# Side-chain swaps in a minibinder against ribonuclease VapC

The target is ribonuclease VapC from Spirochaetota.

Target sequence: MILWDVNLWVYAFRSDSPLHRIAHAELDRGSRSGDAYLFCPLVAASFLRLVTNPRIFVRPSGIEEAWAFADALESRERAVRADLDPMTYGVFKHVCLIAKAAGNRVPDALLASIAIRHGATFVTADRGFGRFAGLACRYLDA

Starting binder: GDEEEEVEQEFRQLLGRLFIMFFGAQYEQRKKIKNDPKARKAFKKKMAKKFDKKVEEMVKKIKESKHSKKLMKLHPKNKKLIKEMKEVMLEAI

The two are predicted to dock like this:
Amino acid sequence: MILWDVNLWVYAFRSDSPLHRIAHAELDRGSRSGDAYLFCPLVAASFLRLVTNPRIFVRPSGIEEAWAFADALESRERAVRADLDPMTYGVFKHVCLIAKAAGNRVPDALLASIAIRHGATFVTADRGFGRFAGLACRYLDA
Amino acid sequence: GDEEEEVEQEFRQLLGRLFIMFFGAQYEQRKKIKNDPKARKAFKKKMAKKFDKKVEEMVKKIKESKHSKKLMKLHPKNKKLIKEMKEVMLEAI
Repeated sequence: MILWDVNLWVYAFRSDSPLHRIAHAELDRGSRSGDAYLFCPLVAASFLRLVTNPRIFVRPSGIEEAWAFADALESRERAVRADLDPMTYGVFKHVCLIAKAAGNRVPDALLASIAIRHGATFVTADRGFGRFAGLACRYLDA
Repeated sequence: GDEEEEVEQEFRQLLGRLFIMFFGAQYEQRKKIKNDPKARKAFKKKMAKKFDKKVEEMVKKIKESKHSKKLMKLHPKNKKLIKEMKEVMLEAI
């Protein structure tokens, strides 16, 4: 079971991103074969917001194209739906308290907690996720 | 290098199981008893013993692992964290 970081969705979707080639290969291979992966509506929502935002991208993506990408990941046989449940809330609270996650780090703690709750390995290019002690990571390096 | 990172991620998965067991799975039980001081006190005692037992089981599994020597080096570095996890769990009850 794996969970891809939101930023890997962005990199795989946008060909102008620094890690596009590695992230595209990771998501394309992983979604078609290999282990089951978590599909989380929260991650999809963050992806949609990021790629359509003119404050982030000079040429923002169209919302229809972004939804097609998210739907393709949702529709795969290996996709496992991960909704926020009471167990995730309990894990999230304590991940925040133990890691002392506050402010802009709280969304990262939520992603870490979803991965922990489902026993998933979190796949990311951001080694800052190492701050979450109960989170197993696989790092994509350039 | 790569083996050292793999061993670290294995240790973090073991810690992740403690998070699920003591913060995830027990969450609904804590809600049911939060307004019952007698039940809360009994539950704290039960969870403190269960936590200590599960940490002992984790250490035993580490000693029996093919990566035992490297995993045992990580346990002392994380002993303070495991103690903090227990304290945070008990405070939340």

Every structure here, and every gain, loss or tie in binding, is a computational estimate rather than a measurement.

## Candidate 1: Q9R

Q9R is expected to leave binding about as is. In the binder's first helix, Q9 packs on target C137 and hydrogen-bonds to its backbone. Arginine keeps that bond and shifts its packing to A136, apparently an even trade. The starting design remains the baseline.

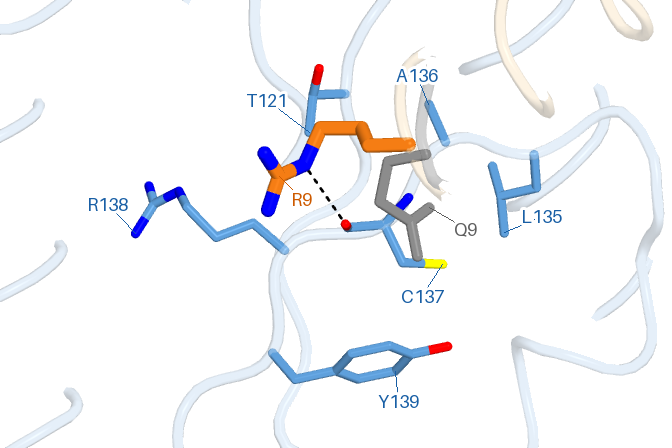
Q9R beside target A136 and C137, with the old side chain gray, the new one orange and target residues blue. Only one of the repeated predictions is pictured each time, with dashes for its possible hydrogen bonds; only those that persist from model to model count as bonds in the text.

## Candidate 2: E5D and G24E

Here's what E5D and G24E do in the model: they lower affinity. Both lie in helix 1. The shorter aspartate loses E5's salt bridge to target R127. E24 rests against target M87, which glycine only grazed, while binder F19 and F23 lose target V95 and I98, respectively. Either swap could be responsible, and neither is kept.

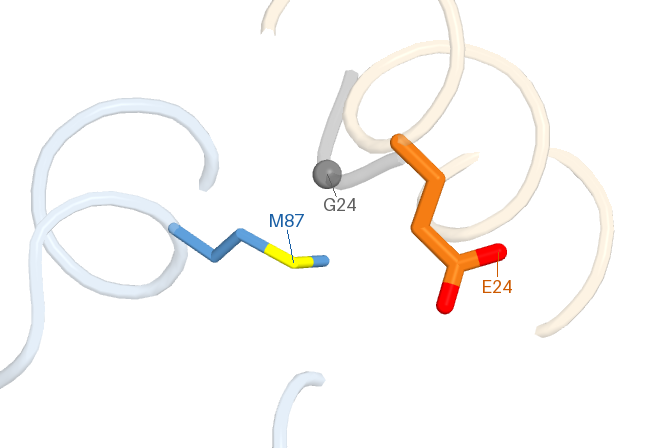
G24E beside target M87, with the old binder laid onto the new pose.

## Candidate 3: E28S and R30Q

E28S with R30Q, compared with the baseline, is predicted to reduce affinity. These helix 1 residues give up faint contacts with target P86 and H94, respectively. Binder F23 also moves from target I98 toward M87 and G90, suggesting a less favorable seating of the helix. The pair is dropped.

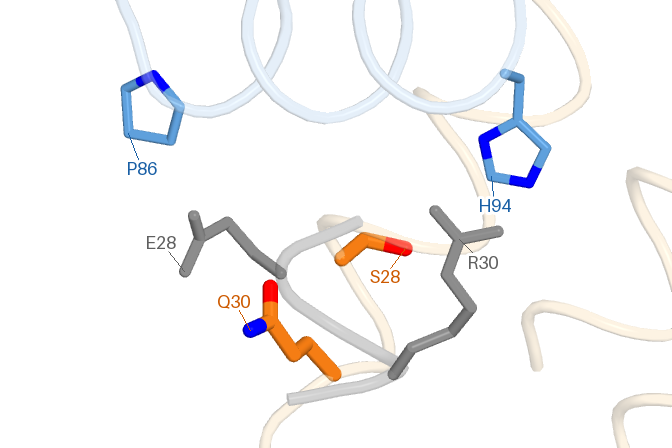
E28S and R30Q with target P86 and H94.

## Candidate 4: R30Y

R30Y is expected to improve binding. Arginine only brushes target H94, and tyrosine makes no lasting target contact, so direct contacts do not explain the gain. The effect may be indirect, since binder Y27 moves from target P86 to H94. This candidate becomes the baseline.

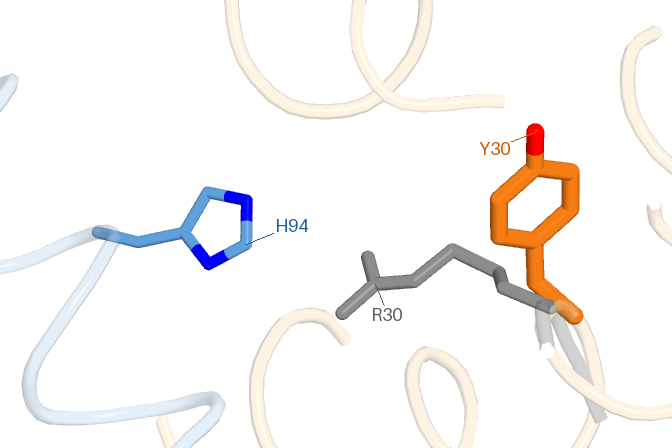
R30Y near target H94.

## Candidate 5: R12W and V88Y

Here's the predicted effect of R12W and V88Y: they lower affinity sharply. No reliable pose emerges. In the baseline, R12 in helix 1 hydrogen-bonds to the backbone of target G130 and F132, while V88 in helix 3 packs on target I98. Tryptophan cannot reproduce arginine's spread of hydrogen-bond donors, and tyrosine may be too bulky. Both are discarded.

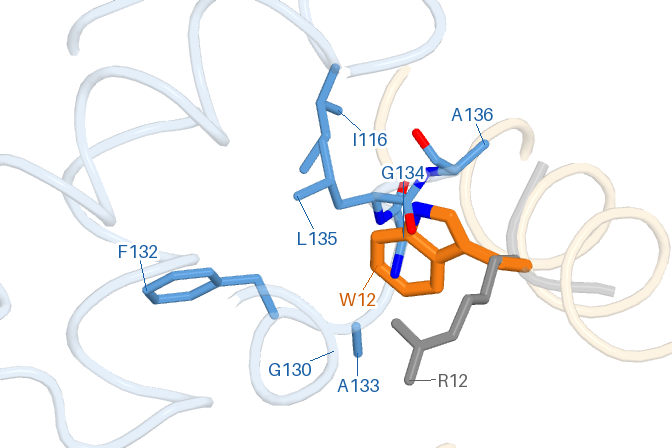
R12W near target G130, F132 and L135, with the variant laid onto the earlier pose.

## Candidate 6: Q9R and R12Q

Q9R with R12Q is predicted to reduce affinity greatly. Again the binder finds no dependable pose. Q9R alone was neutral on the starting design, so suspicion falls on R12Q: the shorter, uncharged glutamine probably cannot replace arginine's bonds to the target backbone. The baseline stands.

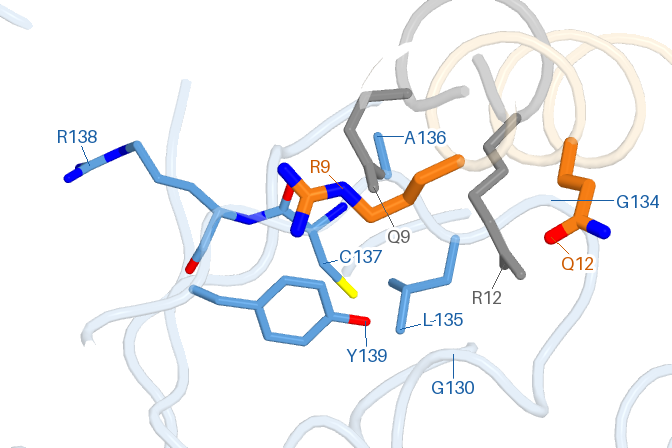
Q9R and R12Q near target G130 and L135 through C137, with the variant laid onto the earlier pose.

## Candidate 7: Q9R and F23S

Q9R with F23S is expected to improve binding. R9 packs on target A136 and C137, without glutamine's hydrogen bond. In helix 1, F23 lay against target H94 and I98, whereas serine makes no stable contact in this model. Binder F19 and M89 now reach H94, so removing the ring may let them settle closer. Q9R's earlier neutrality points toward F23S, though that swap is never tested alone. Both enter the baseline.

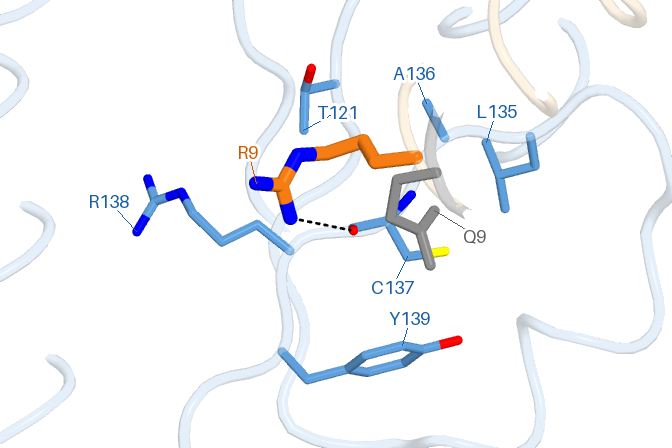
Q9R beside target A136 and C137.

## Candidate 8: L15G

Here's what L15G does to computed affinity: it lowers it steeply. Leucine and glycine both merely graze target G134, so the contacts offer no explanation. Glycine may destabilize helix 1 or remove packing within the binder. L15 stays.

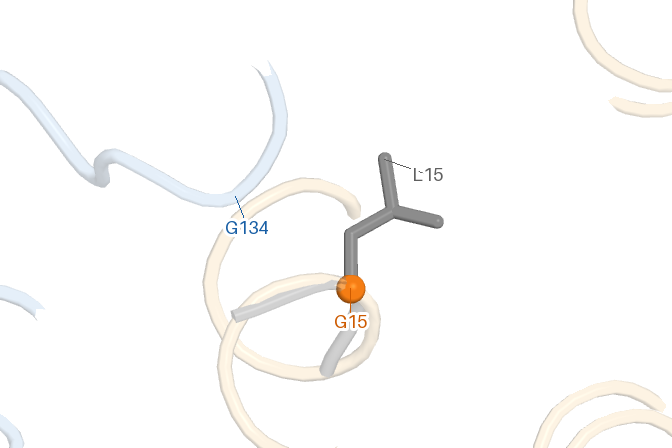
L15G near target G134.

## Candidate 9: R9I and G16N

R9I with G16N, relative to the baseline, is predicted to reduce affinity greatly. I9 keeps target C137 but loses A136. In helix 1, N16 packs on target I116 and G134 and hydrogen-bonds to their backbones, where glycine hardly touched. Binder E5 loses its salt bridge to target R127. Despite its new bonds, asparagine may crowd a close approach, although R9I could also be responsible. Neither is kept.

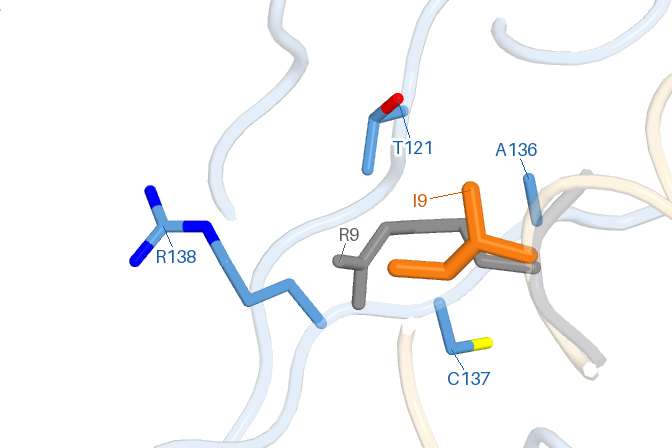
R9I beside target A136 and C137.

## Candidate 10: M89F

M89F is expected to leave binding essentially unchanged. From helix 3, methionine packs on target H94 and I98, while phenylalanine retains only H94. This position seems to tolerate either hydrophobic shape, and the baseline keeps M89.

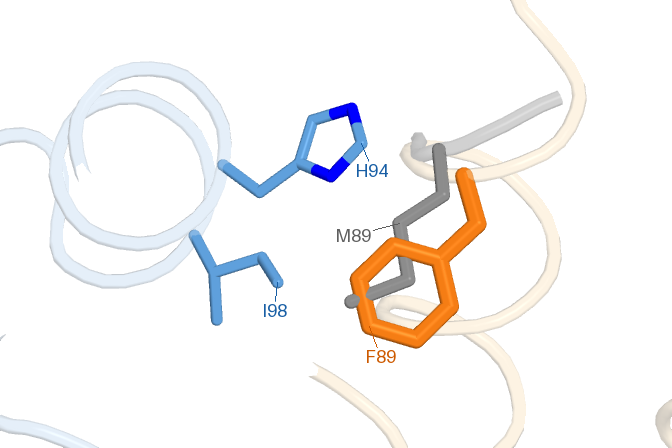
M89F beside target H94 and I98.

## Candidate 11: R12G and F22L

Here's what the model gives for R12G with F22L: much lower affinity. G12 loses arginine's packing and its hydrogen bonds to the backbone of target G130, F132 and L135. Position 22, also in helix 1, only skims target M87 with either side chain. Losing arginine is the likelier cause, consistent with the other swaps at position 12. The pair is dropped.

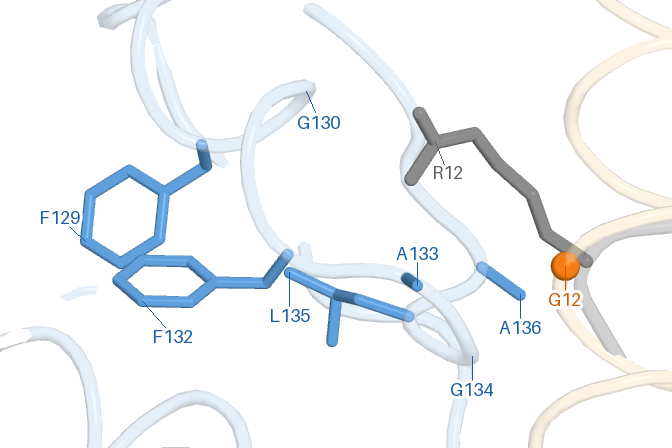
R12G near target G130, F132 and L135.

## Candidate 12: Q13K and E84R

Q13K with E84R, compared with the baseline, is predicted to enhance affinity. In helix 1, lysine keeps glutamine's packing on target A136 and adds a hydrogen bond to T121. In helix 3, E84 had no lasting target contact, but arginine reaches the backbone of target L97 and I98.

These long hydrogen-bond donors appear to outweigh both R84's proximity to the like-charged target K100 and the loss of binder E5's salt bridge. Their separate contributions are unknown, and both join the baseline.

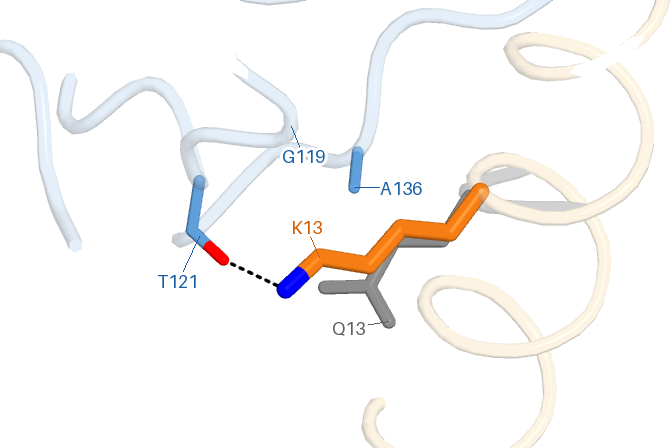
Q13K beside target T121 and A136.

## Candidate 13: S23T

S23T is expected to leave binding much as it is. In the current baseline's model, S23 hydrogen-bonds to target H94 and to the backbone of G90 and V91. Threonine keeps the H94 bond and adds packing on target M87, but loses the backbone bonds. The changes seem to balance, and S23 stays.

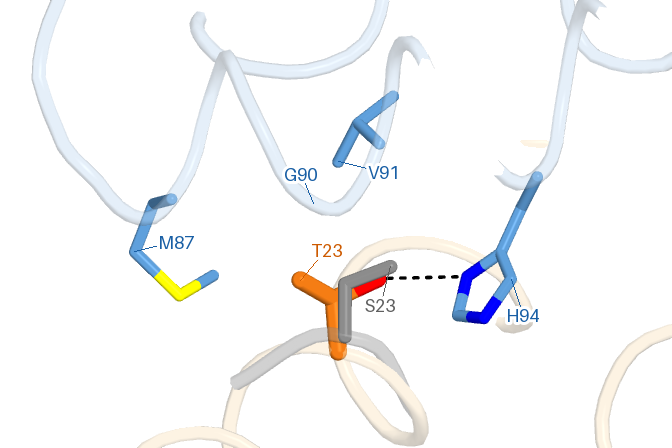
S23T among target M87, G90, V91 and H94.

## Candidate 14: Q26I

Here's what Q26I is predicted to do: it lowers affinity markedly. Q26, in helix 1, hydrogen-bonds to target H94, which isoleucine's nonpolar side chain cannot do. Binder R9 and R12 also lose some contacts, suggesting that this bond helps position the whole helix. Q26 is retained.

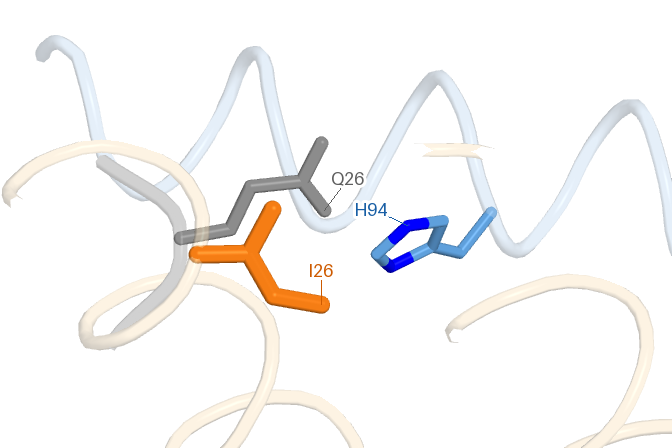
Q26I beside target H94.

## Candidate 15: K13M and G16L

K13M with G16L is predicted to reduce affinity severely. The model yields no trustworthy pose. Methionine cannot donate K13's hydrogen bond to target T121, and leucine adds bulk facing target I116 and G134. Crowding would fit the G16N result too, but neither position 16 swap is isolated. The baseline is unchanged.

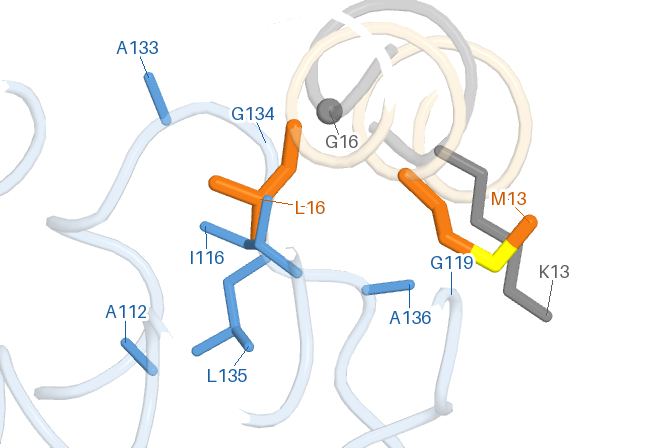
K13M and G16L near target I116, G134 and A136, with the variant laid onto the earlier pose.

## Candidate 16: H67R

H67R is expected to leave binding about the same. The position lies in a binder loop, where neither residue holds a target contact. Binder F19 loses its packing on target G134, at no evident cost. The swap is not adopted.

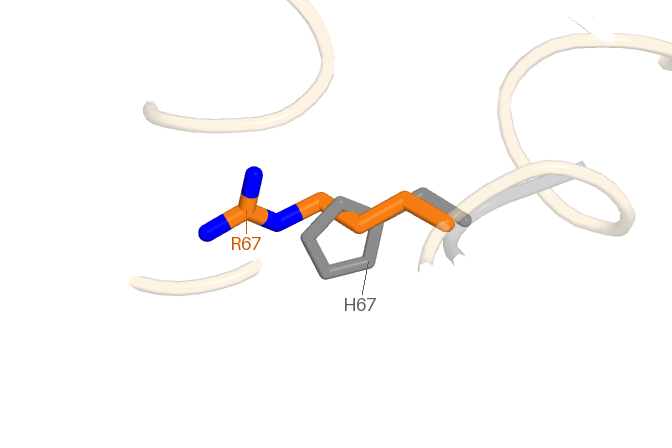
H67R, with no target residue close enough to be drawn.

## What the target wants from a binder

Candidate 12 is the best design overall. It carries Q9R, Q13K, F23S, R30Y and E84R, has a confidently modelled interface, and is predicted to bind far better than the start.

Final binder: GDEEEEVEREFRKLLGRLFIMFSGAQYEQYKKIKNDPKARKAFKKKMAKKFDKKVEEMVKKIKESKHSKKLMKLHPKNKKLIKRMKEVMLEAI

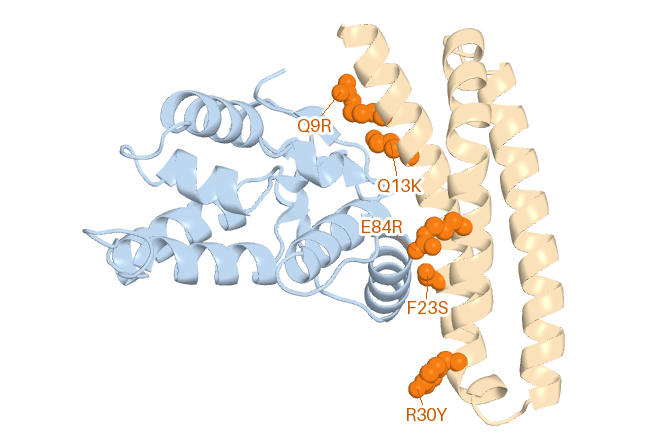
The final complex, with the target pale blue, the binder pale orange and side chains that differ from the start as orange spheres.

The predictions favor long hydrogen-bond donors facing the target's exposed backbone. Binder R12 engages the loop at target G130, F132 and L135, and every candidate replacing it fares far worse, though always alongside another swap. Binder K13 and R84, favored as a pair, add bonds to target T121 and the L97 and I98 backbone.

Hydrophobic side chains cover the target helix bearing V91, H94, V95 and I98. Binder F19 is central, supported by M85, V88 and M89 from helix 3. Beside this patch, target H94 appears to prefer polar partners: glutamine at binder position 26 and a small hydroxyl side chain at 23. Tyrosine is favored over arginine at binder position 30, without a clear contact to explain it.

In the binder, the predictions argue against removing R12, placing glycine at 15, putting a nonpolar residue at 26 and, less certainly, enlarging G16. Extra contacts alone do not ensure better predicted binding.